The target was the protein-export chaperone SecB from Lachnospiraceae, or possibly one domain of it. The site ran along a strand near its N-terminus and took in neighboring strands, loops and part of a helix.

Target sequence: MRCEIEIQNTFDIQVKKSMNENRARVSLTLKVNAENKEAPFELEIKVVSDFKWEDMDENMVNSMLNVNAPALLLGYMRPIVSSITNSSALPVYNIPFINFKE

Starting antibody Fv: VH: EVKLHQSGAELVNPGASVKISCKAPGYTGTDNDFEWVKQRPGHGLEWIGEINAKTGETNYNEKFKDKATFTADTSSNTAYMQLSSLTSDDSAVYYCAKVNLRYWGQGTTVTVSS VL: DIELTQSPSSMYASLGERVTITCKASQDVLNFVNWFQQKPGKSPKTLIYHASRLMDGVPSRFSGSGSGQDYSLIISSLEFEDMGIYYCLQSVNEPNTFGGGTKLELK

In silico complex, binder last:
Amino acid sequence: MRCEIEIQNTFDIQVKKSMNENRARVSLTLKVNAENKEAPFELEIKVVSDFKWEDMDENMVNSMLNVNAPALLLGYMRPIVSSITNSSALPVYNIPFINFKE
Amino acid sequence: EVKLHQSGAELVNPGASVKISCKAPGYTGTDNDFEWVKQRPGHGLEWIGEINAKTGETNYNEKFKDKATFTADTSSNTAYMQLSSLTSDDSAVYYCAKVNLRYWGQGTTVTVSS
Amino acid sequence: DIELTQSPSSMYASLGERVTITCKASQDVLNFVNWFQQKPGKSPKTLIYHASRLMDGVPSRFSGSGSGQDYSLIISSLEFEDMGIYYCLQSVNEPNTFGGGTKLELK
């Protein structure tokens, strides 16, 4: 018999870089598994966005996609998680990386 | 955790077409993509492309653009790959996969008669 | 296309031995590397995703490490059931690409 609540949070990041354009699609998936005797629930929320850039070197692009983009998507995910009752993906937007324009 | 079931082996004549199916029954996650991979004896693995079974959006490896055609049935969570104008080079085991190539189907062997 | 170079292409190892298989990418793949095992006549079974994350049900003797262009799969103590072919793949730059494989055989 188990009398404890377990809440497990896992984040899964996916980055898909375009073959032909300076564009990538980044997704952040949160999976929440909570087990308790009163109200067990599961939640899976995925936020996806497209990112475009111009005239940035590859290392800078890769750093931004691996670090900055997931952090931005987490920020969008927080209010969705707060609501809980309606887990829908945010609309896909092209978010310019203005700091990296020449 | 994700189970993928592919259609059975095919023995076909050169120039024919074949259609392979892949099902993910009971899958309730947020991943809508089905990916396809070719494995030939002695040639390793090659990514053919993918389809979003919810939207129908496809993405093909340029190498297979004129060989493979993806379709999907959203209601049954089933993806299809049609291979056309078959030659001996198309004899291979074909896999479907989900969740960024983490879960693999059992494979479908296609044999093009010589 | 990103090339993945696995080393070694084949190896013999003894039970209980620590085994390391490497995968070198032609450019940074942002830790989006999977490792999978394939036994003769069987479908791939993923062991590791995102460079170091263990799939559910995979024994803890398997681990993955690396970053940038250089990744490794480690089997801390080889068991008989670990014989087979091991592959890396990258899933960030389309087309997704695979290493050439490493055949692991019992010594």

H: and L: mark the antibody's heavy and light chains, and unprefixed residues belong to the target. Numbering is sequential along each chain, not an antibody scheme. All structures and binding outcomes here were computed, and none was measured.

## Variant 1

In the starting design, H:G29 grazed E44, L:D28 and L:L30 lay against N62, and L:V92 packed on V15 and K17, with a backbone hydrogen bond to K17. The H:G29N/L:D28H/L:L30F/L:V92W variant showed much poorer predicted binding. It gave no reliable pose, so no single swap could be blamed.

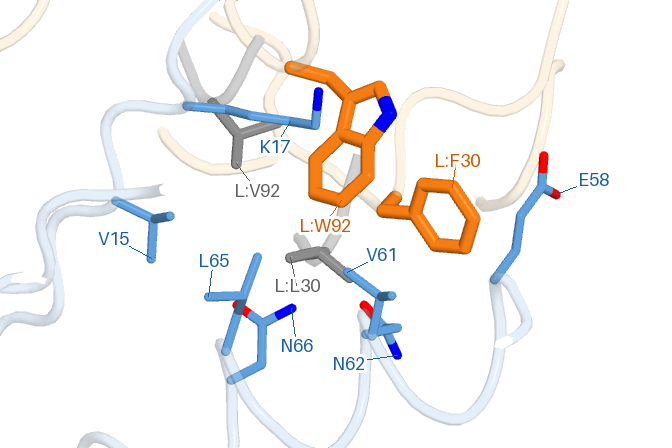
L:V92W and L:L30F near V15, K17, N62 and L65, with old side chains gray, new ones orange and target residues blue. Throughout, dashed lines are the polar contacts of just the one model drawn; the text goes by what most predictions agree on, which may be fewer bonds.

## Variant 2

H:E57 formed a salt bridge with R25, L:L30 touched N62, and L:F32 covered I13, Q14 and V15. Introduced together, H:E57R/L:L30M/L:F32G were a predicted setback for binding. The methionine reached further, to V15, K17, L65 and N66, but the arginine and glycine held no stable contact. Losing a charge pair and an aromatic ring probably outweighed that extra reach.

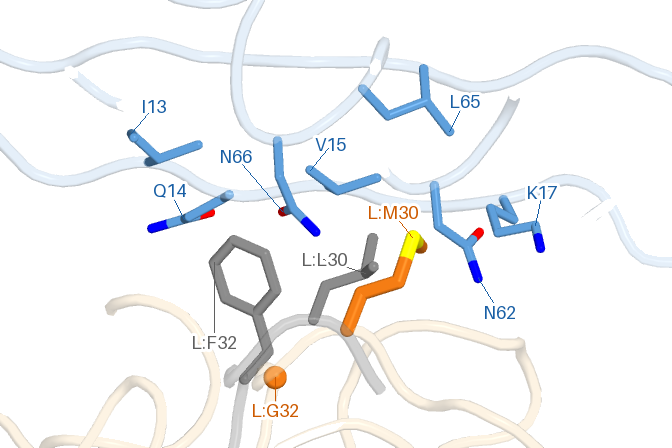
L:L30M and L:F32G with I13 to V15, K17 and N62.

## Variant 3

L:E94 rested against K16 and M19. With L:E94I, the modelled grip on the target tightened, making this the best design so far. The isoleucine kept the K16 packing and made a backbone hydrogen bond to K17. K16 traded its hydrogen bonds to H:N100 and L:S91 for salt bridges with H:E35 and H:E50. Removing a competing acid may have freed the lysine to pair with the heavy chain.

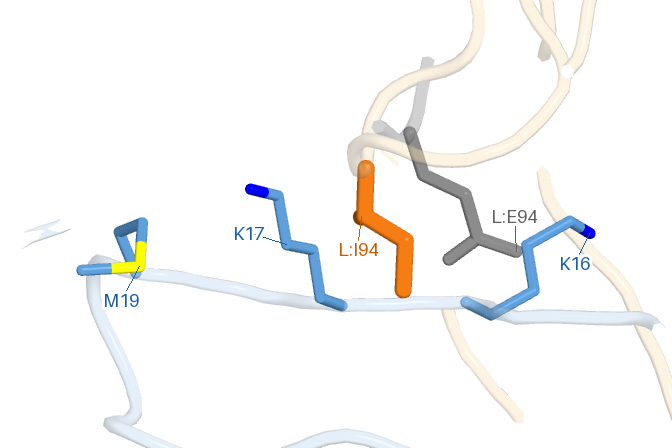
L:E94I beside K16, K17 and M19.

## Variant 4

H:D31 paired with K46, L:L30 touched N62, L:R53 hydrogen-bonded to the F11 backbone, and L:S91 brushed V15 and K16. Predicted binding under H:D31I/L:L30I/L:R53Y/L:S91F was severely impaired. No trustworthy pose emerged. Lost polar contacts or crowding at L:91 were plausible causes, but could not be separated.

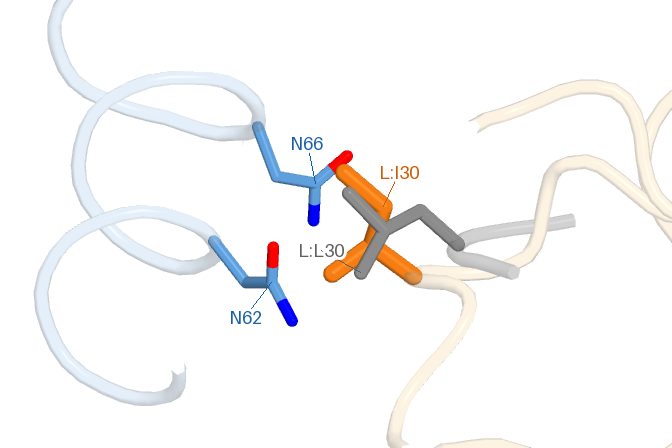
L:L30I near N62 and N66.

## Variant 5

H:V99 grazed Q14, L:F32 covered I13 to V15, L:V92 packed on V15, and L:N93 lay on K17. The H:V99E/L:F32Q/L:V92F/L:N93F variant showed better predicted binding and became the best design so far.

L:Q32 hydrogen-bonded to the V15 backbone, L:F92 packed on V15 and K17, and L:F93 on K17 and M19. H:D33 replaced H:E35 as a partner for K16. Aromatic rings suit the long aliphatic stem of a lysine, which may have helped offset placing H:E99 near the like-charged E44, though the credit belonged to the whole set.

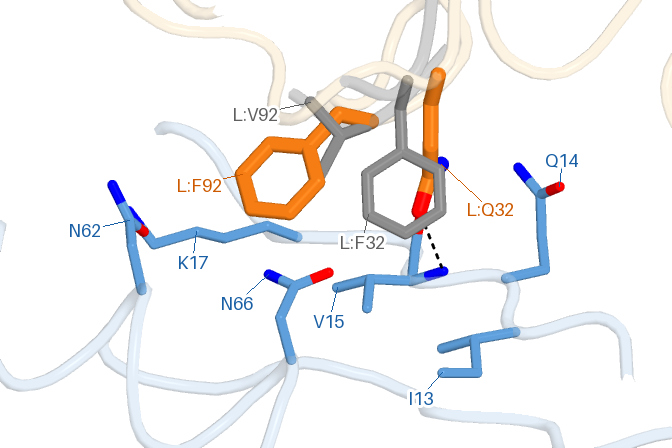
L:V92F and L:F32Q along I13, Q14, V15 and K17.

## Variant 6

L:N31 had no lasting contact with the target. Introduced into this binder, L:N31K was predicted to be neutral for binding. The lysine found no partner either, which likely explained the indifference, and it was not kept.

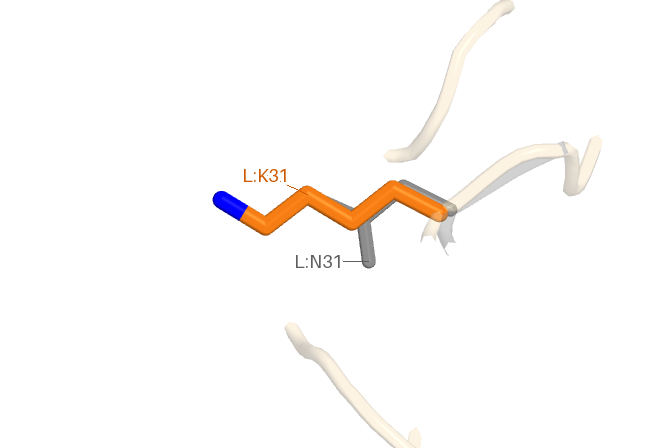
L:N31K, with no target residue close enough to draw.

## Variant 7

H:T30 hydrogen-bonded to E44 through both backbone and side chain, and packed on E44, I45 and K46. The modelled grip of the H:T30V variant neither tightened nor loosened. Valine, similar in shape, still packed on E44 and K46 without the hydrogen bonds, suggesting that they added little net benefit. The threonine stayed.

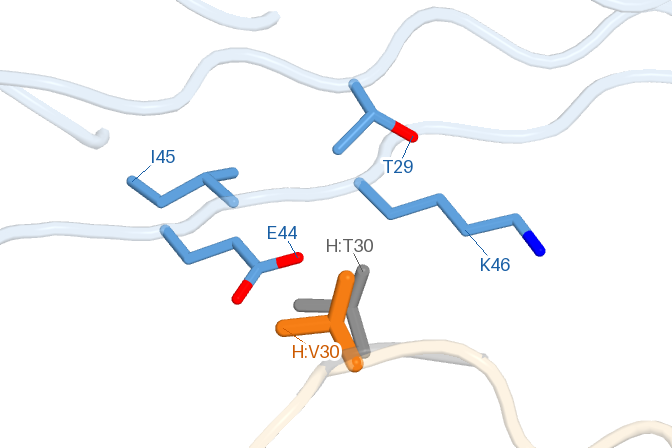
H:T30V against E44, I45 and K46.

## Variant 8

H:E57 paired with R25, L:H50 skimmed D12 and I13, L:R53 bound the F11 backbone and D12, and L:I94 packed on K16. Under H:E57D/L:H50E/L:R53S/L:I94L, computed binding was badly impaired. Leucine kept the isoleucine's contacts, but the shorter H:D57 and L:S53 lost their partners. L:E50 hydrogen-bonded to Q14 while sitting close to D12. Broken salt bridges and new repulsion were the likeliest causes.

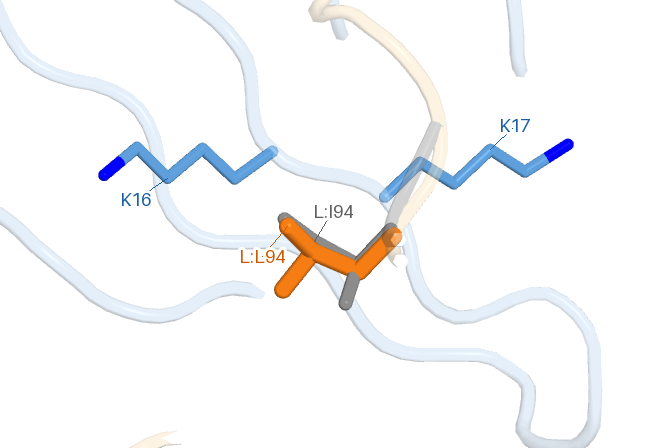
L:I94L beside K16 and K17.

## Variant 9

H:D33 paired with K16, H:N100 hydrogen-bonded to Q14, L:L30 touched N62 and N66, and L:F92 covered V15 and K17. The H:D33W/H:N100V/L:L30I/L:F92I variant showed far poorer predicted binding. The tryptophan packed on R25 in place of the K16 salt bridge, the valine could not hydrogen-bond to Q14, and L:I92 no longer packed on K17. L:I30 kept the leucine's contacts, so the other swaps looked more suspect.

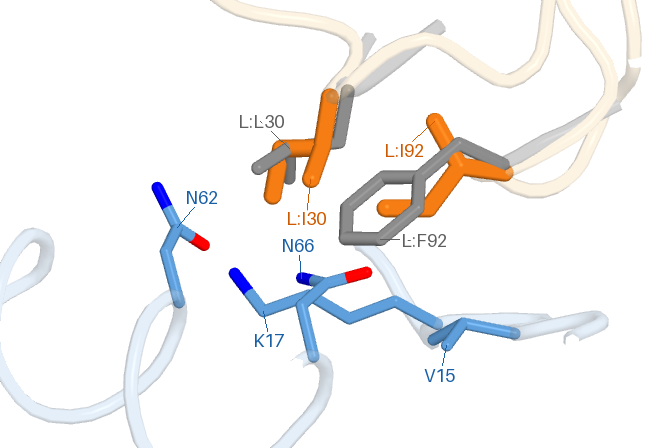
L:F92I and L:L30I near V15, K17, N62 and N66.

## Variant 10

H:D33 was one of the acids holding K16. Introduced alone, H:D33E was a neutral change for predicted binding and was not adopted. The salt bridge survived, so charge seemed to matter more here than length.

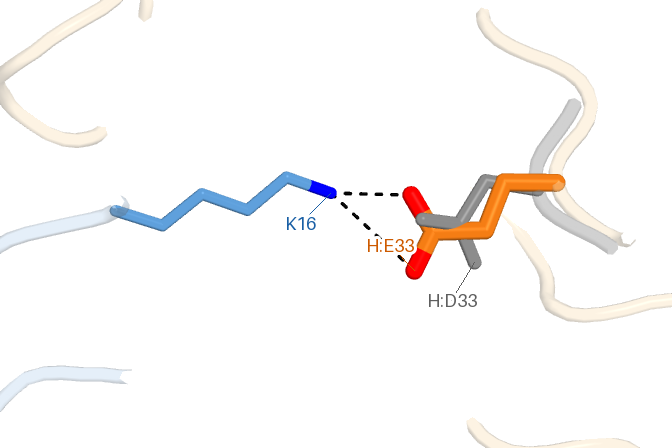
H:D33E beside K16.

## Variant 11

H:T30V/H:D33E/L:N31K combined earlier swaps at the E44 contact, the K16 salt bridge and a position clear of the target. The computed grip grew neither tighter nor looser. Each residue behaved as it had alone, with no sign of synergy, and the best design so far stood.

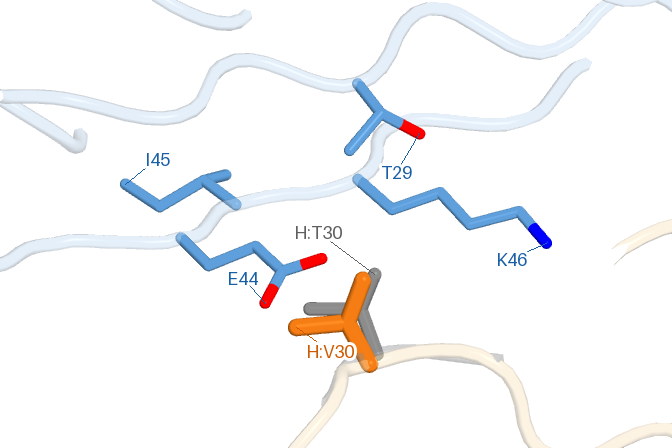
H:T30V with T29 and E44 to K46.

## Variant 12

L:F92 packed on V15 and K17 and shared a backbone hydrogen bond with K17. Predicted binding under L:F92N was impaired. The backbone bond remained, but the packing vanished, and K16 lost its salt bridges to H:D33 and H:E50. This lone swap suggested that the ring both covered nonpolar surface and steadied the neighboring charge pairs.

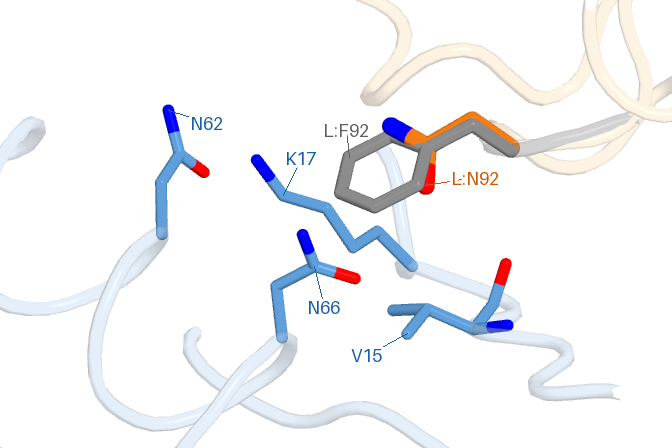
L:F92N near V15, K17, N62 and N66.

## Variant 13

H:E50 paired with K16, L:S91 hydrogen-bonded to Q14, and L:F92 and L:F93 flanked K17. The H:E50H/L:S91F/L:F92I/L:F93S variant showed drastically poorer predicted binding. Without a dependable pose the cause stayed uncertain, although an acid and both rings had gone at once. L:S91F had also been in variant 4, again with company.

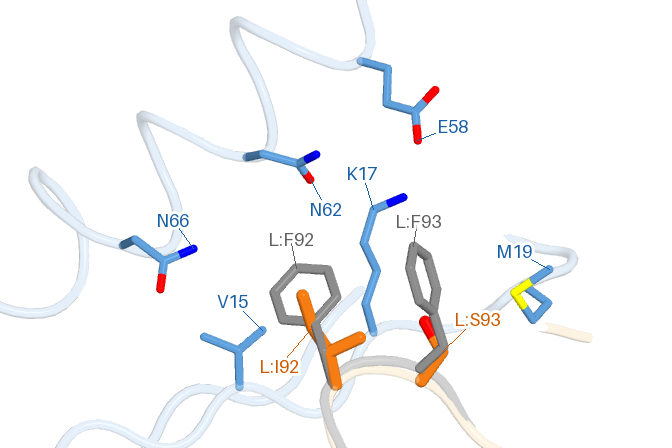
L:F92I and L:F93S overlaid on the earlier design's pose, near V15, K17 and M19.

## Variant 14

H:T30 bonded to E44, L:Q32 to the V15 backbone, L:F93 lay on K17 and M19, and L:I94 on K16. Together, H:T30V/L:Q32F/L:F93Q/L:I94E were a setback for modelled binding. L:Q93 kept the same packing partners, but L:F32 could not make the glutamine's hydrogen bond. With glutamate back at L:94, K16 lost its heavy-chain salt bridges, consistent with the competition proposed for variant 3.

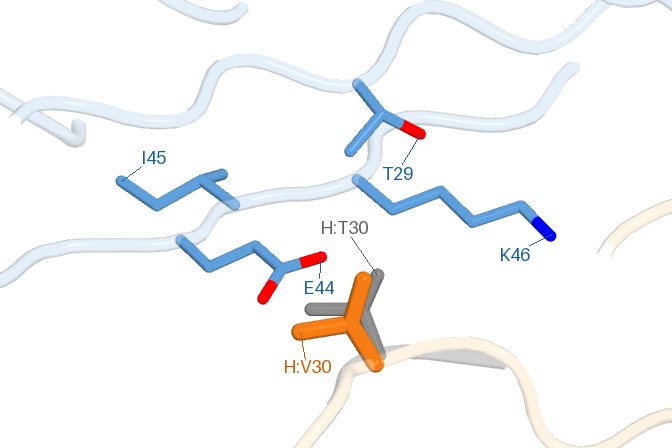
H:T30V next to E44, I45 and K46.

## Variant 15

L:H50 skimmed D12 and I13, L:F92 covered V15 and K17, and L:P95 made no persistent contact. The predicted grip of the L:H50Y/L:F92W/L:P95Q variant tightened, and it became the best design so far.

The tryptophan kept V15 and K17 and extended to N62 and L65, while the tyrosine hydrogen-bonded to N66. L:Q95 stayed clear of the target. Elsewhere, L:I94 added packing on K17 and S18, H:E99 paired with K31, and L:R53 lost its bridge to D12. Joining the strand contacts to the helix probably helped, though no swap was isolated. L:W92 had also been in variant 1, so its value apparently depended on its surroundings.

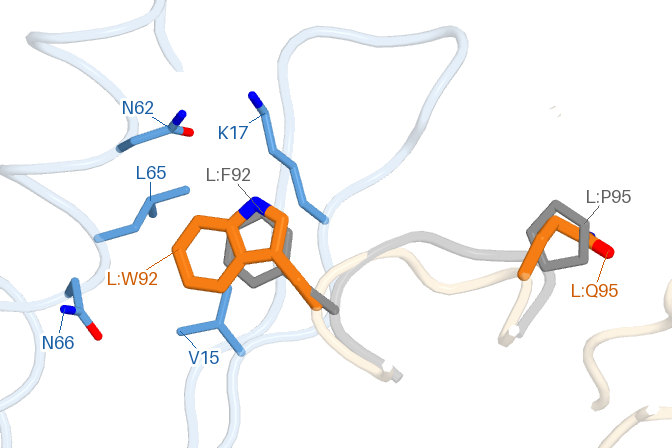
L:F92W and L:P95Q with V15, K17, N62, L65 and N66.

## Variant 16

H:T30 lay along E44 to K46, L:L30 touched N62, and L:D56 sat near the like-charged E35. Under H:T30A/L:L30I/L:D56E, predicted binding was preserved. Alanine kept the backbone bond and packing at E44, isoleucine added N66, and glutamate still faced E35. Small gains and losses may have cancelled, and none of the swaps was kept.

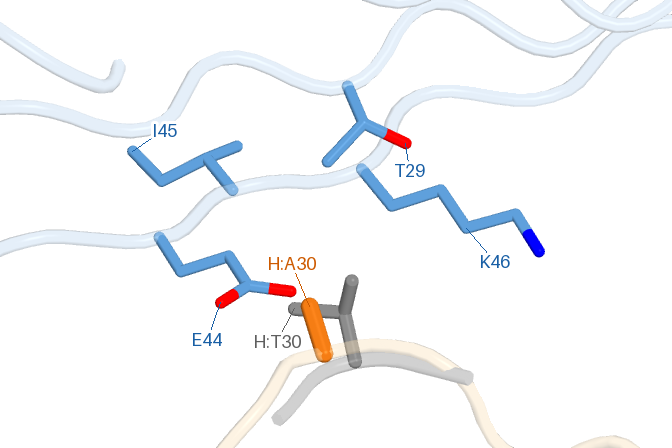
H:T30A with T29, E44, I45 and K46.

## Variant 17

L:D56 placed a negative charge near E35. The L:D56N variant showed essentially unchanged predicted binding and was not carried forward. Asparagine replaced the repulsion with a hydrogen bond, and L:R53 regained D12. The contacts did not explain why this brought no benefit.

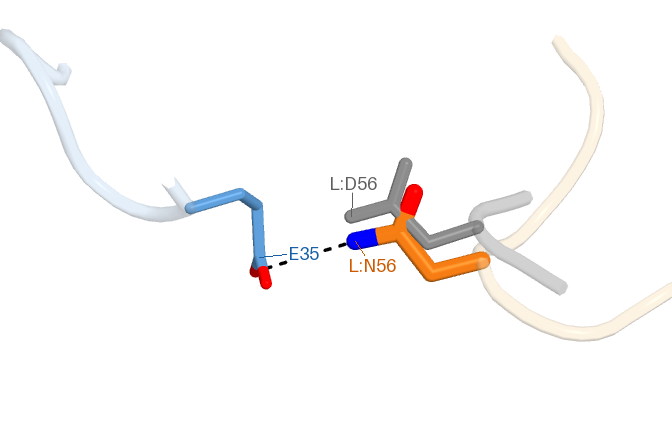
L:D56N beside E35.

## The overall best design

Variant 15 was the best overall, with a confidently modelled interface and far better predicted binding than the start. It carried H:V99E/L:F32Q/L:H50Y/L:V92W/L:N93F/L:E94I/L:P95Q.

Final sequence: VH: EVKLHQSGAELVNPGASVKISCKAPGYTGTDNDFEWVKQRPGHGLEWIGEINAKTGETNYNEKFKDKATFTADTSSNTAYMQLSSLTSDDSAVYYCAKENLRYWGQGTTVTVSS VL: DIELTQSPSSMYASLGERVTITCKASQDVLNQVNWFQQKPGKSPKTLIYYASRLMDGVPSRFSGSGSGQDYSLIISSLEFEDMGIYYCLQSWFIQNTFGGGTKLELK

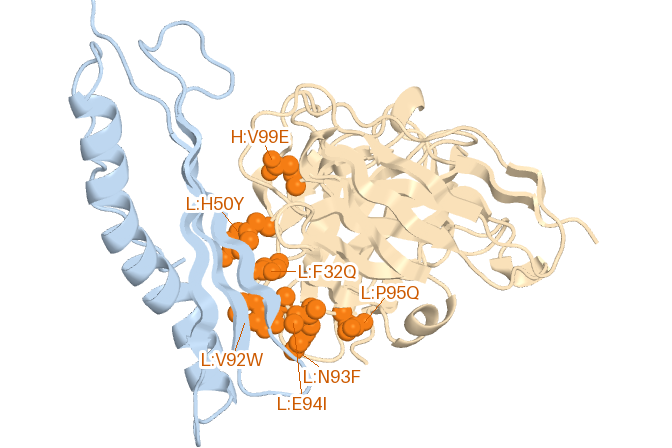
The whole final complex, with the target pale blue, the binder pale orange and side chains that differ from the start as orange spheres.

## What this target wants

The predictions favored a binder centered on Q14 to K17. The clearest preferences were a large aromatic at L:92, over V15 and K17, and a nonpolar residue such as isoleucine at L:94, leaving K16 to acids at H:33 and H:50. With less direct evidence, they favored an aromatic at L:93 against K17 and M19, and hydrogen-bonding side chains at L:32 for the V15 backbone, L:91 and H:100 for Q14, and L:50 for N66.

Around that core, the best models kept H:D31 for K46, H:E57 for R25, H:R102 for D12 and L:R53 for the F11 backbone. H:30, L:31 and L:56 tolerated the swaps tried without a predicted gain.

The predictions argued against a small polar residue at L:92 and an acid at L:94. From combined swaps only, they also cautioned against bulk at L:91, glycine at L:32, an acid at L:50 next to D12, and removing the charged partners of K16 and R25.